User: What is the target?

Model: It is the UPF0235 protein CMJ49_00520 from Planctomycetota, or possibly one domain of it.

User: Here is its sequence: MPTSPIQPTDTGITLHVKVIPNASRDQIVGPIGDAIKIKVTAPPEAGKANAAVRNLLARALDPPPRNITVQSGSSQPQKRIAVDNITPQQAAALLNLQ

And the starting nanobody: QVQLVESGGGLVQAGDSLRLSCAASGRTSIIFLIGWFRQALGKEREFVAVIIWNRGITYYTDSVKGRFTISRDNAKNTVYLQMNSLKPEDTAVYYCARSDYIDYERARDPSNYEYWGQGTQVTVSS

Folding the sequences together gives this model.
């Protein structure tokens, strides 16, 4: 059984993602292993893909981008993203993971 | 690889109701927009209604607001357009369309949509 990509925190969740840069469009594809596959148009260079991921998750989950922080994996395709002011249950419903 | 199949069109009189269905099949993103566009003879395809699937948020063009309702059925992977109080100006081919592209500001723009059904004719007589 794959581990959930969503883990609770004191202020919200962390979300495990696998990011594909240089895609033709921004897209939240769905689960892959213990992560969510995300495509962004931004290139992989320093901070560009990370900013695109934060903005894309804000559109999908409706928190403002300031509530979304790349917690680890800044320079790697697999990243952990902190999302504040959302419950694990809310995030799972919005990501169709129930 | 998404396929969209519309049904429920027909010939009706002004004031009647119709319900359109759009059944989706194929592998898709978990977050997407799906909705309805229409094209009257001699006119460009225009936005009617859209739902943001994961959030349930809906948008309508002004001329159908209060008369048309878009809804979804997750279990059947189907979107519906309930069309009440139909008018002759609603006569058009109605298309189901889907976008996996998360750009809600272009939700009303047909160029934002990469998957289209074949269309179903709705004709409303006086």
């Amino acid at each position: 059984m794959p581990t959930s990509p969503i883990q609770p925190t004191d202020t919200g969740i962390t979300l495990h993602v696998k990011v594909i840069p240089n895609a033709s469009r921004d897209q939240i594809v769905g689960p892959i292993g213990d992560a969510i596959k995300i495509k962004v148009t931004a290139p992989p260079e320093a901070g560009k893909a990370n900013a695109a991921v934060r903005n894309l998750l804000a559109r999908a989950l409706d928190p403002p981008p300031r509530n979304i922080t790349v917690q680890s994996g800044s320079s790697q395709p697999q990243k952990r993203i902190a999302v504040d002011n959302i419950t694990p249950q809310q995030a799972a419903a919005l990501l169709n993971l129930q | 690889q998404v396929q969209l199949v519309e049904s429920g069109g027909g010939l009706v009189q002004a004031g009647d109701s119709l319900r359109l269905s759009c059944a989706a099949s194929g592998r898709t993103s978990i977050i997407f927009l799906i909705g309805w566009f229409r094209q009257a003879l001699g006119k460009e395809r225009e936005f009617v209604a859209v739902i943001i699937w994961n959030r349930g948020i809906t948008y309508y063009t002004d001329s159908v607001k209060g008369r048309f309702t878009i809804s979804r059925d997750n279990a059947k992977n189907t979107v519906y357009l309930q069309m009440n109080s139909l008018k002759p100006e609603d006569t058009a081919v109605y298309y189901c369309a889907r976008s996996d592209y998360i750009d809600y500001e272009r939700a009303r723009d047909p160029s934002n949509y990469e998957y289209w059904g074949q269309g179903t004719q709705v004709t409303v007589s006086s």

Where is the site?

Model: It spans the target's loop and strand from Arg25 to Pro31, the helical Leu56, Arg59 and Ala60, nearby Asp62, and Leu94 to Leu97. Numbering is sequential along each chain, not an antibody scheme. All structures and outcomes here are inferred from computed models, not measured.

User: Take binder serine 29 to tyrosine, isoleucine 30 to leucine and asparagine 54 to threonine. Is that a predicted upgrade or downgrade?

Model: A large downgrade. In CDR1, Ser29 rests on target Gln27, and Ile30 on target Ile28, Val29, Gly30 and Leu95. Asn54, in CDR2, hydrogen-bonds to the target backbone at Ala60 and Leu94. The variant has no reliable placement, so the damaging replacement is unclear.

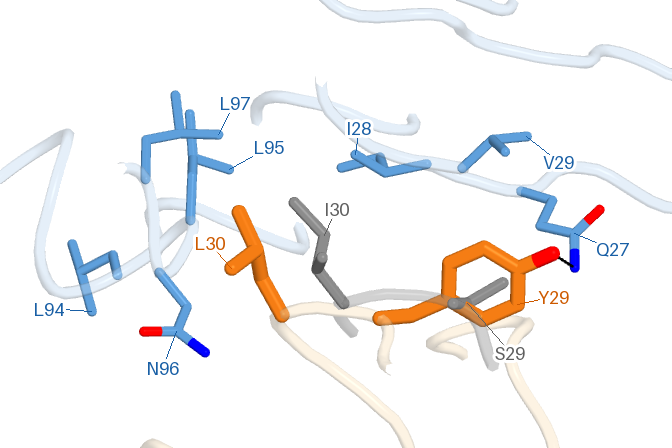
Isoleucine 30 to leucine and serine 29 to tyrosine near target Gln27, Val29 and Leu95, with old side chains gray, new ones orange and target residues blue. Each close-up shows one of several predicted models, with close polar atoms joined by dashes; the text follows the consensus of the predictions, so the two can differ.

User: Up, down or flat: predicted binding after arginine 55 to tyrosine, aspartate 100 to leucine and tyrosine 101 to leucine?

Model: Sharply down. Arg55 forms a salt bridge with target Asp62, which tyrosine cannot replace. In CDR3, Asp100 and Tyr101 lie against target Gln27 and Arg25. The model cannot place this variant confidently.

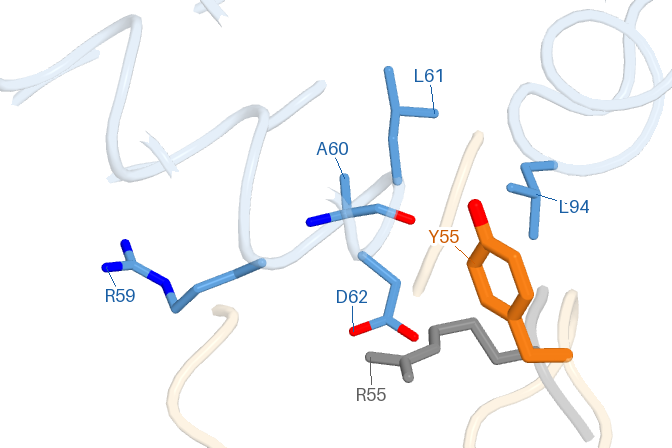
Arginine 55 to tyrosine, overlaid on the earlier pose, near target Arg59 and Asp62.

User: What verdict would you give isoleucine 31 to valine, isoleucine 102 to valine and tyrosine 104 to phenylalanine?

Model: Favourable; predicted binding rises, and this becomes the working design. Val31 keeps target Ile28 but loses Ala60. Val102 trades target Ile28 for Asp26 and Gln27, adding a backbone hydrogen bond with Asp26. Phe104 lies on target Arg59 as tyrosine did. Smaller side chains may let the backbones approach, though no replacement is isolated.

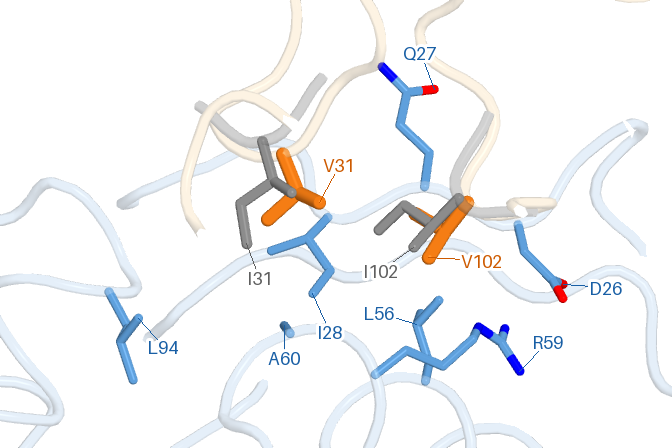
Isoleucines 102 and 31 to valine, near target Asp26, Ile28 and Leu56.

User: Do tyrosine 101 to aspartate and valine 102 to tryptophan strengthen predicted binding?

Model: No, it weakens greatly, leaving no dependable pose. Tyr101 leans on target Arg25, and Val102 fits among target Asp26, Gln27, Leu56 and Arg59, where tryptophan is probably too bulky.

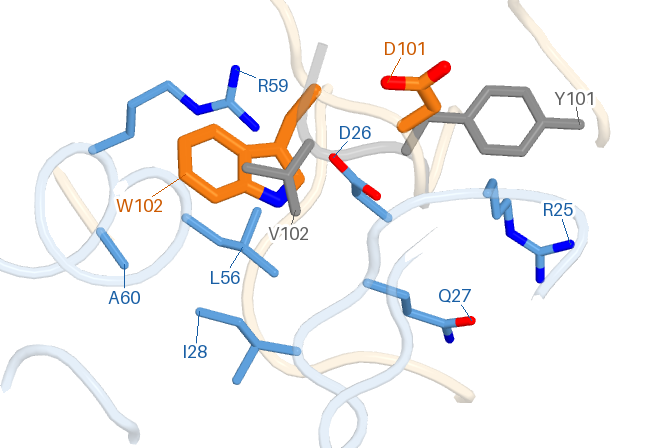
Valine 102 to tryptophan and tyrosine 101 to aspartate, near target Arg25, Leu56 and Arg59.

User: Are threonine 28 to isoleucine and aspartate 100 to tyrosine an upgrade or a downgrade?

Model: A large predicted downgrade, with the pose uncertain. Thr28 makes a backbone hydrogen bond to target Gln27, which Asp100 only grazes. Larger, greasier side chains may suit this polar edge poorly.

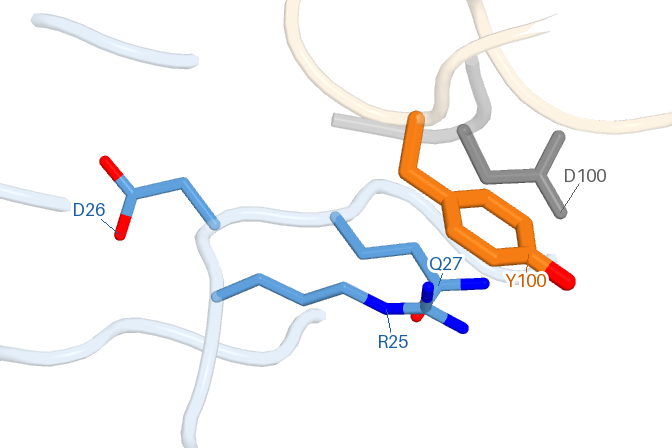
Aspartate 100 to tyrosine, overlaid on the earlier pose, near target Arg25, Asp26 and Gln27.

User: Up, down or flat after isoleucine 30 to histidine and glutamate 114 to isoleucine?

Model: Far down in the prediction, with no settled pose. Ile30 pairs its backbone with target Ile28 and Val29 and nestles against Leu95, a greasy patch that may disfavor polar histidine. Glu114 only brushes target Arg25, but losing its negative charge could also matter.

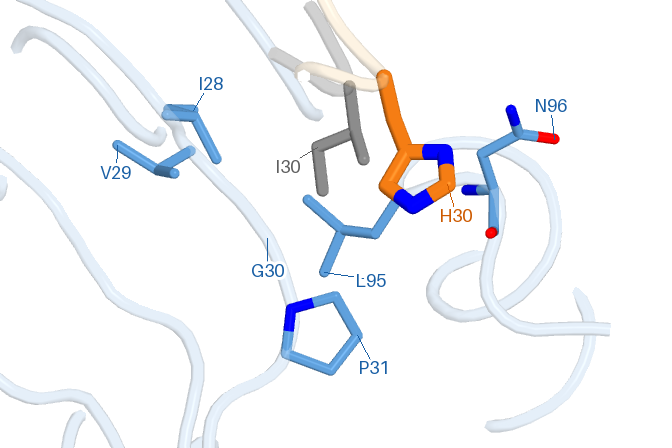
Isoleucine 30 to histidine, overlaid on the earlier pose, near target Ile28, Val29 and Leu95.

User: Your verdict on isoleucine 30 to tryptophan with tyrosine 101 to glutamine?

Model: Unfavourable; predicted binding falls, and the placement is unreliable. Tryptophan is hydrophobic but may be too large for Ile30's spot beside target Gly30 and Leu95. Glutamine also removes the ring resting on target Arg25.

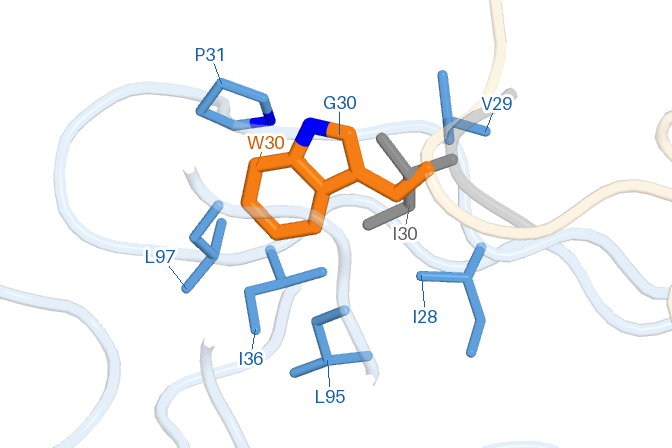
Isoleucine 30 to tryptophan, near target Ile28, Gly30 and Leu95.

User: Does phenylalanine 104 to glutamate give stronger predicted binding than the working design?

Model: No, much weaker, with no trustworthy pose. Phe104 lies against target Arg59. Glutamate might seem a natural partner, but this lone replacement suggests that the arginine is better met by a broad ring than an opposite charge.

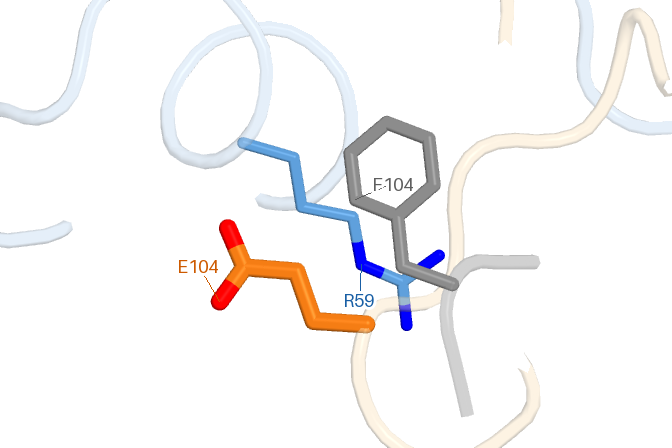
Phenylalanine 104 to glutamate, beside target Arg59.

User: Upgrade or downgrade: serine 29 to aspartate with isoleucine 30 to arginine?

Model: A large predicted downgrade, without a clear pose. Ser29 hydrogen-bonds to target Gln27, and Ile30 covers target Ile28 and Leu95. Putting charges against this partly hydrophobic strand is probably costly.

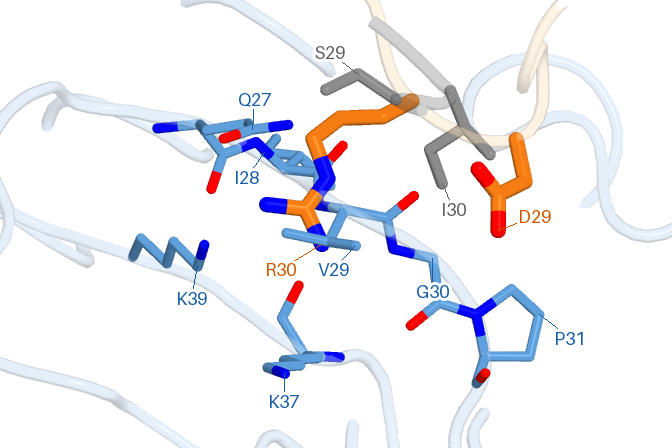
Isoleucine 30 to arginine and serine 29 to aspartate, overlaid on the earlier pose, near target Gln27, Ile28 and Val29.

User: Up, down or flat after isoleucine 30 to methionine and arginine 55 to aspartate?

Model: Predicted binding drops steeply, and the pose is unresolved. Aspartate would face target Asp62 with a like charge where Arg55 makes a salt bridge. Methionine lacks the branched shape that Ile30 presents to the target strand. Either could be responsible.

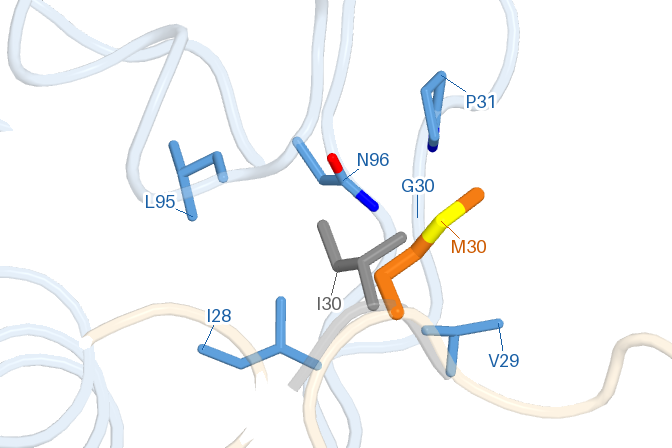
Isoleucine 30 to methionine, overlaid on the earlier pose, near target Ile28, Val29 and Leu95.

User: What is the verdict on aspartate 100 and tyrosine 101 both to leucine?

Model: Very unfavourable in the model, which finds no firm placement. This pair does harm even with Arg55 intact, perhaps because leucines offer no polar partner to target Gln27 and Arg25.

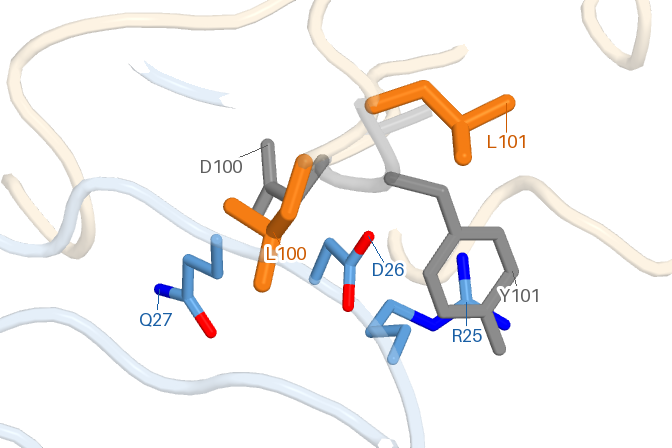
Tyrosine 101 and aspartate 100 to leucine, near target Arg25, Asp26 and Gln27.

User: Do tyrosine 101 to serine and aspartate 109 to serine strengthen predicted binding?

Model: Yes, and both enter the working design. Ser101 still touches target Arg25, while position 109 has no lasting contact either way. Binder Asn112 and Glu114 now engage Arg25, perhaps using space the ring vacates. Asp100 settles against target Gln27, though Ser29 loses its hydrogen bond there and Val102 its packing on target Arg59.

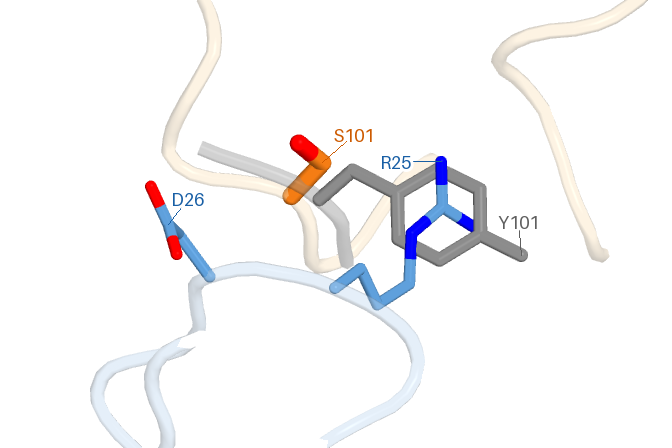
Tyrosine 101 to serine, near target Arg25 and Asp26.

User: Are asparagine 54 to glycine and proline 110 to glutamate an upgrade or a downgrade?

Model: A predicted upgrade, and both are kept. Gly54 gives up the hydrogen bonds to target Ala60 and Leu94, and position 110 stays clear of the target. However, binder Ile30, Val31 and Arg55 gain contact with target Leu97, Leu95 and Leu94 respectively, which may compensate.

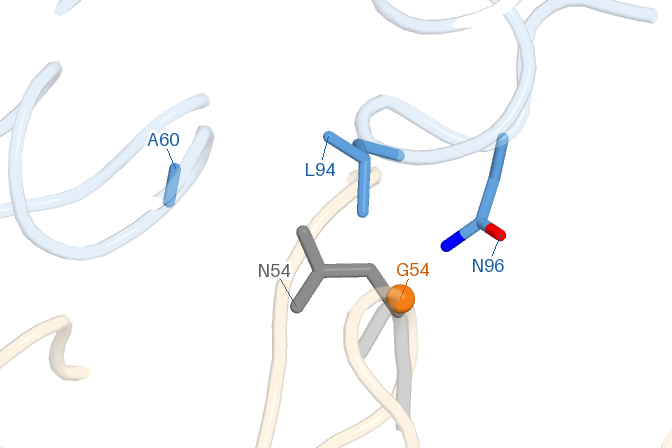
Asparagine 54 to glycine, near target Ala60, Leu94 and Asn96.

User: Up, down or flat after threonine 28 to lysine and serine 101 to lysine?

Model: Far down, the model predicts, with no credible pose. Thr28 bonds to target Gln27 and Ser101 touches target Arg25. Long lysines may crowd both spots, and Lys101 may repel that arginine.

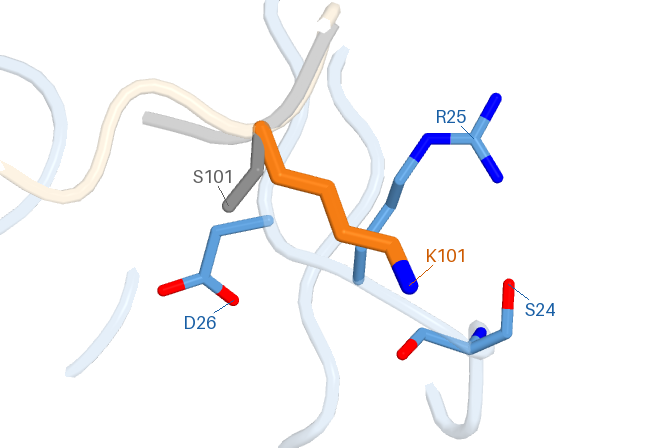
Serine 101 to lysine, overlaid on the earlier pose, near target Ser24, Arg25 and Asp26.

User: Your verdict on valine 102 to isoleucine with glutamate 110 to leucine?

Model: Neutral; predicted binding is about level, so the working design stays. Ile102 loses target Asp26, Gln27 and Ile28 but gains packing on Arg59 and Ala60. Leu110 makes no lasting contact. Binder Trp53 and Ser99 add hydrogen bonds to target Asn96 and Arg25, while CDR1 loses some packing, apparently an even trade.

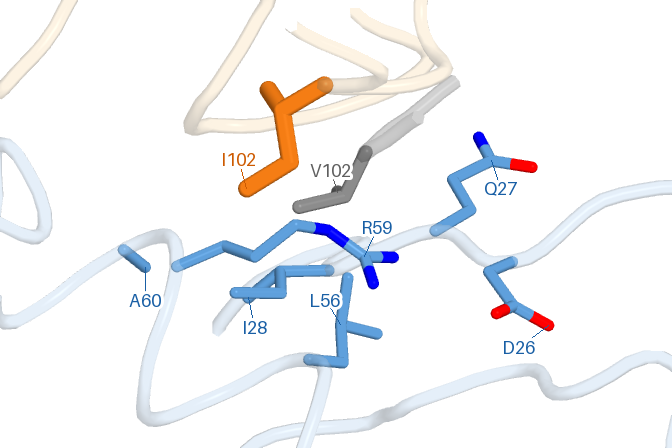
Valine 102 to isoleucine, near target Asp26, Leu56 and Arg59.

User: Does threonine 28 to glycine strengthen predicted binding?

Model: Yes, and it is carried forward. The hydrogen bond to target Gln27 goes, as does packing there by binder Ser29 and Asp100. Gly28 only skims target Val29, while binder Ser99 gains a hydrogen bond to target Arg25. The contacts hardly explain the gain; glycine may ease strain in the loop.

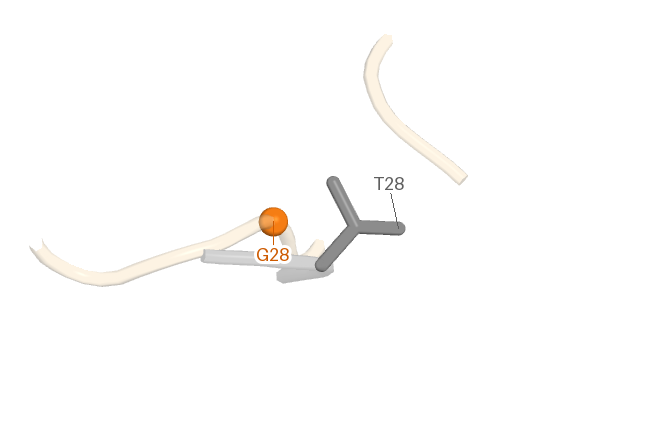
Threonine 28 to glycine, with no target residue near enough to draw.

User: Upgrade or downgrade: glycine 54 to asparagine with asparagine 112 to leucine?

Model: A predicted upgrade, and both are kept. Gly54 scarcely reaches target Leu94, whereas Asn54 hydrogen-bonds to its backbone again. Leu112 keeps the backbone hydrogen bond to target Arg25 but loses the side-chain one. Binder Arg106 no longer sits near Arg25, possibly relieving repulsion, while Val31 and Arg55 lose some packing. Neither replacement can take sole credit.

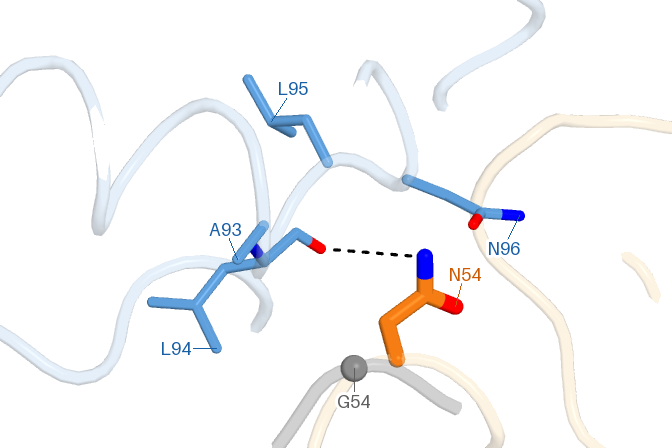
Glycine 54 to asparagine, near target Ala93, Leu94 and Asn96.

User: Which design is best overall?

Model: That one, with a confidently modelled interface and far better predicted binding than the start. It carries Gly28, Val31, Ser101, Val102, Phe104, Ser109, Glu110 and Leu112, with Asn54 restored: QVQLVESGGGLVQAGDSLRLSCAASGRGSIVFLIGWFRQALGKEREFVAVIIWNRGITYYTDSVKGRFTISRDNAKNTVYLQMNSLKPEDTAVYYCARSDSVDFERARSESLYEYWGQGTQVTVSS

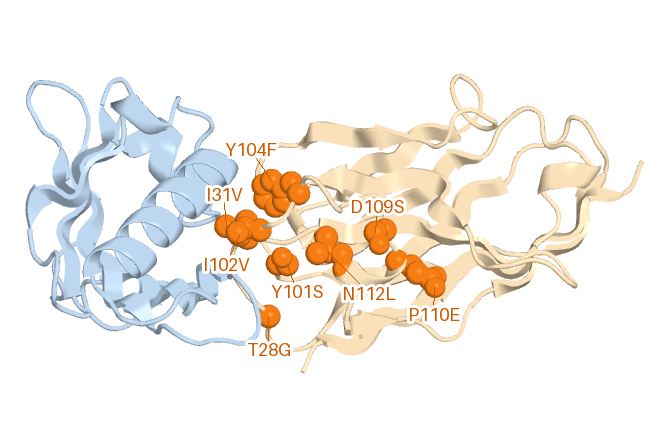
The final complex, target pale blue and binder pale orange, with side chains that differ from the start as orange spheres.

User: So what does this target want from a binder?

Model: The predictions favor backbone pairing along target Asp26 to Val29, anchored by compact, branched hydrophobic residues: binder Ile30, Val31, and valine or isoleucine at 102. They favor an aromatic ring at 104 against target Arg59, Arg55 opposite target Asp62, and Glu114 forming a salt bridge with target Arg25. Small residues suit binder positions 28 and 101, and either asparagine or glycine can serve at 54.

They disfavor glutamate at 104. More tentatively, since these come in combinations, they disfavor replacing Ile30 or Arg55, tryptophan at 102, greasy residues at 100, and lysine beside target Arg25.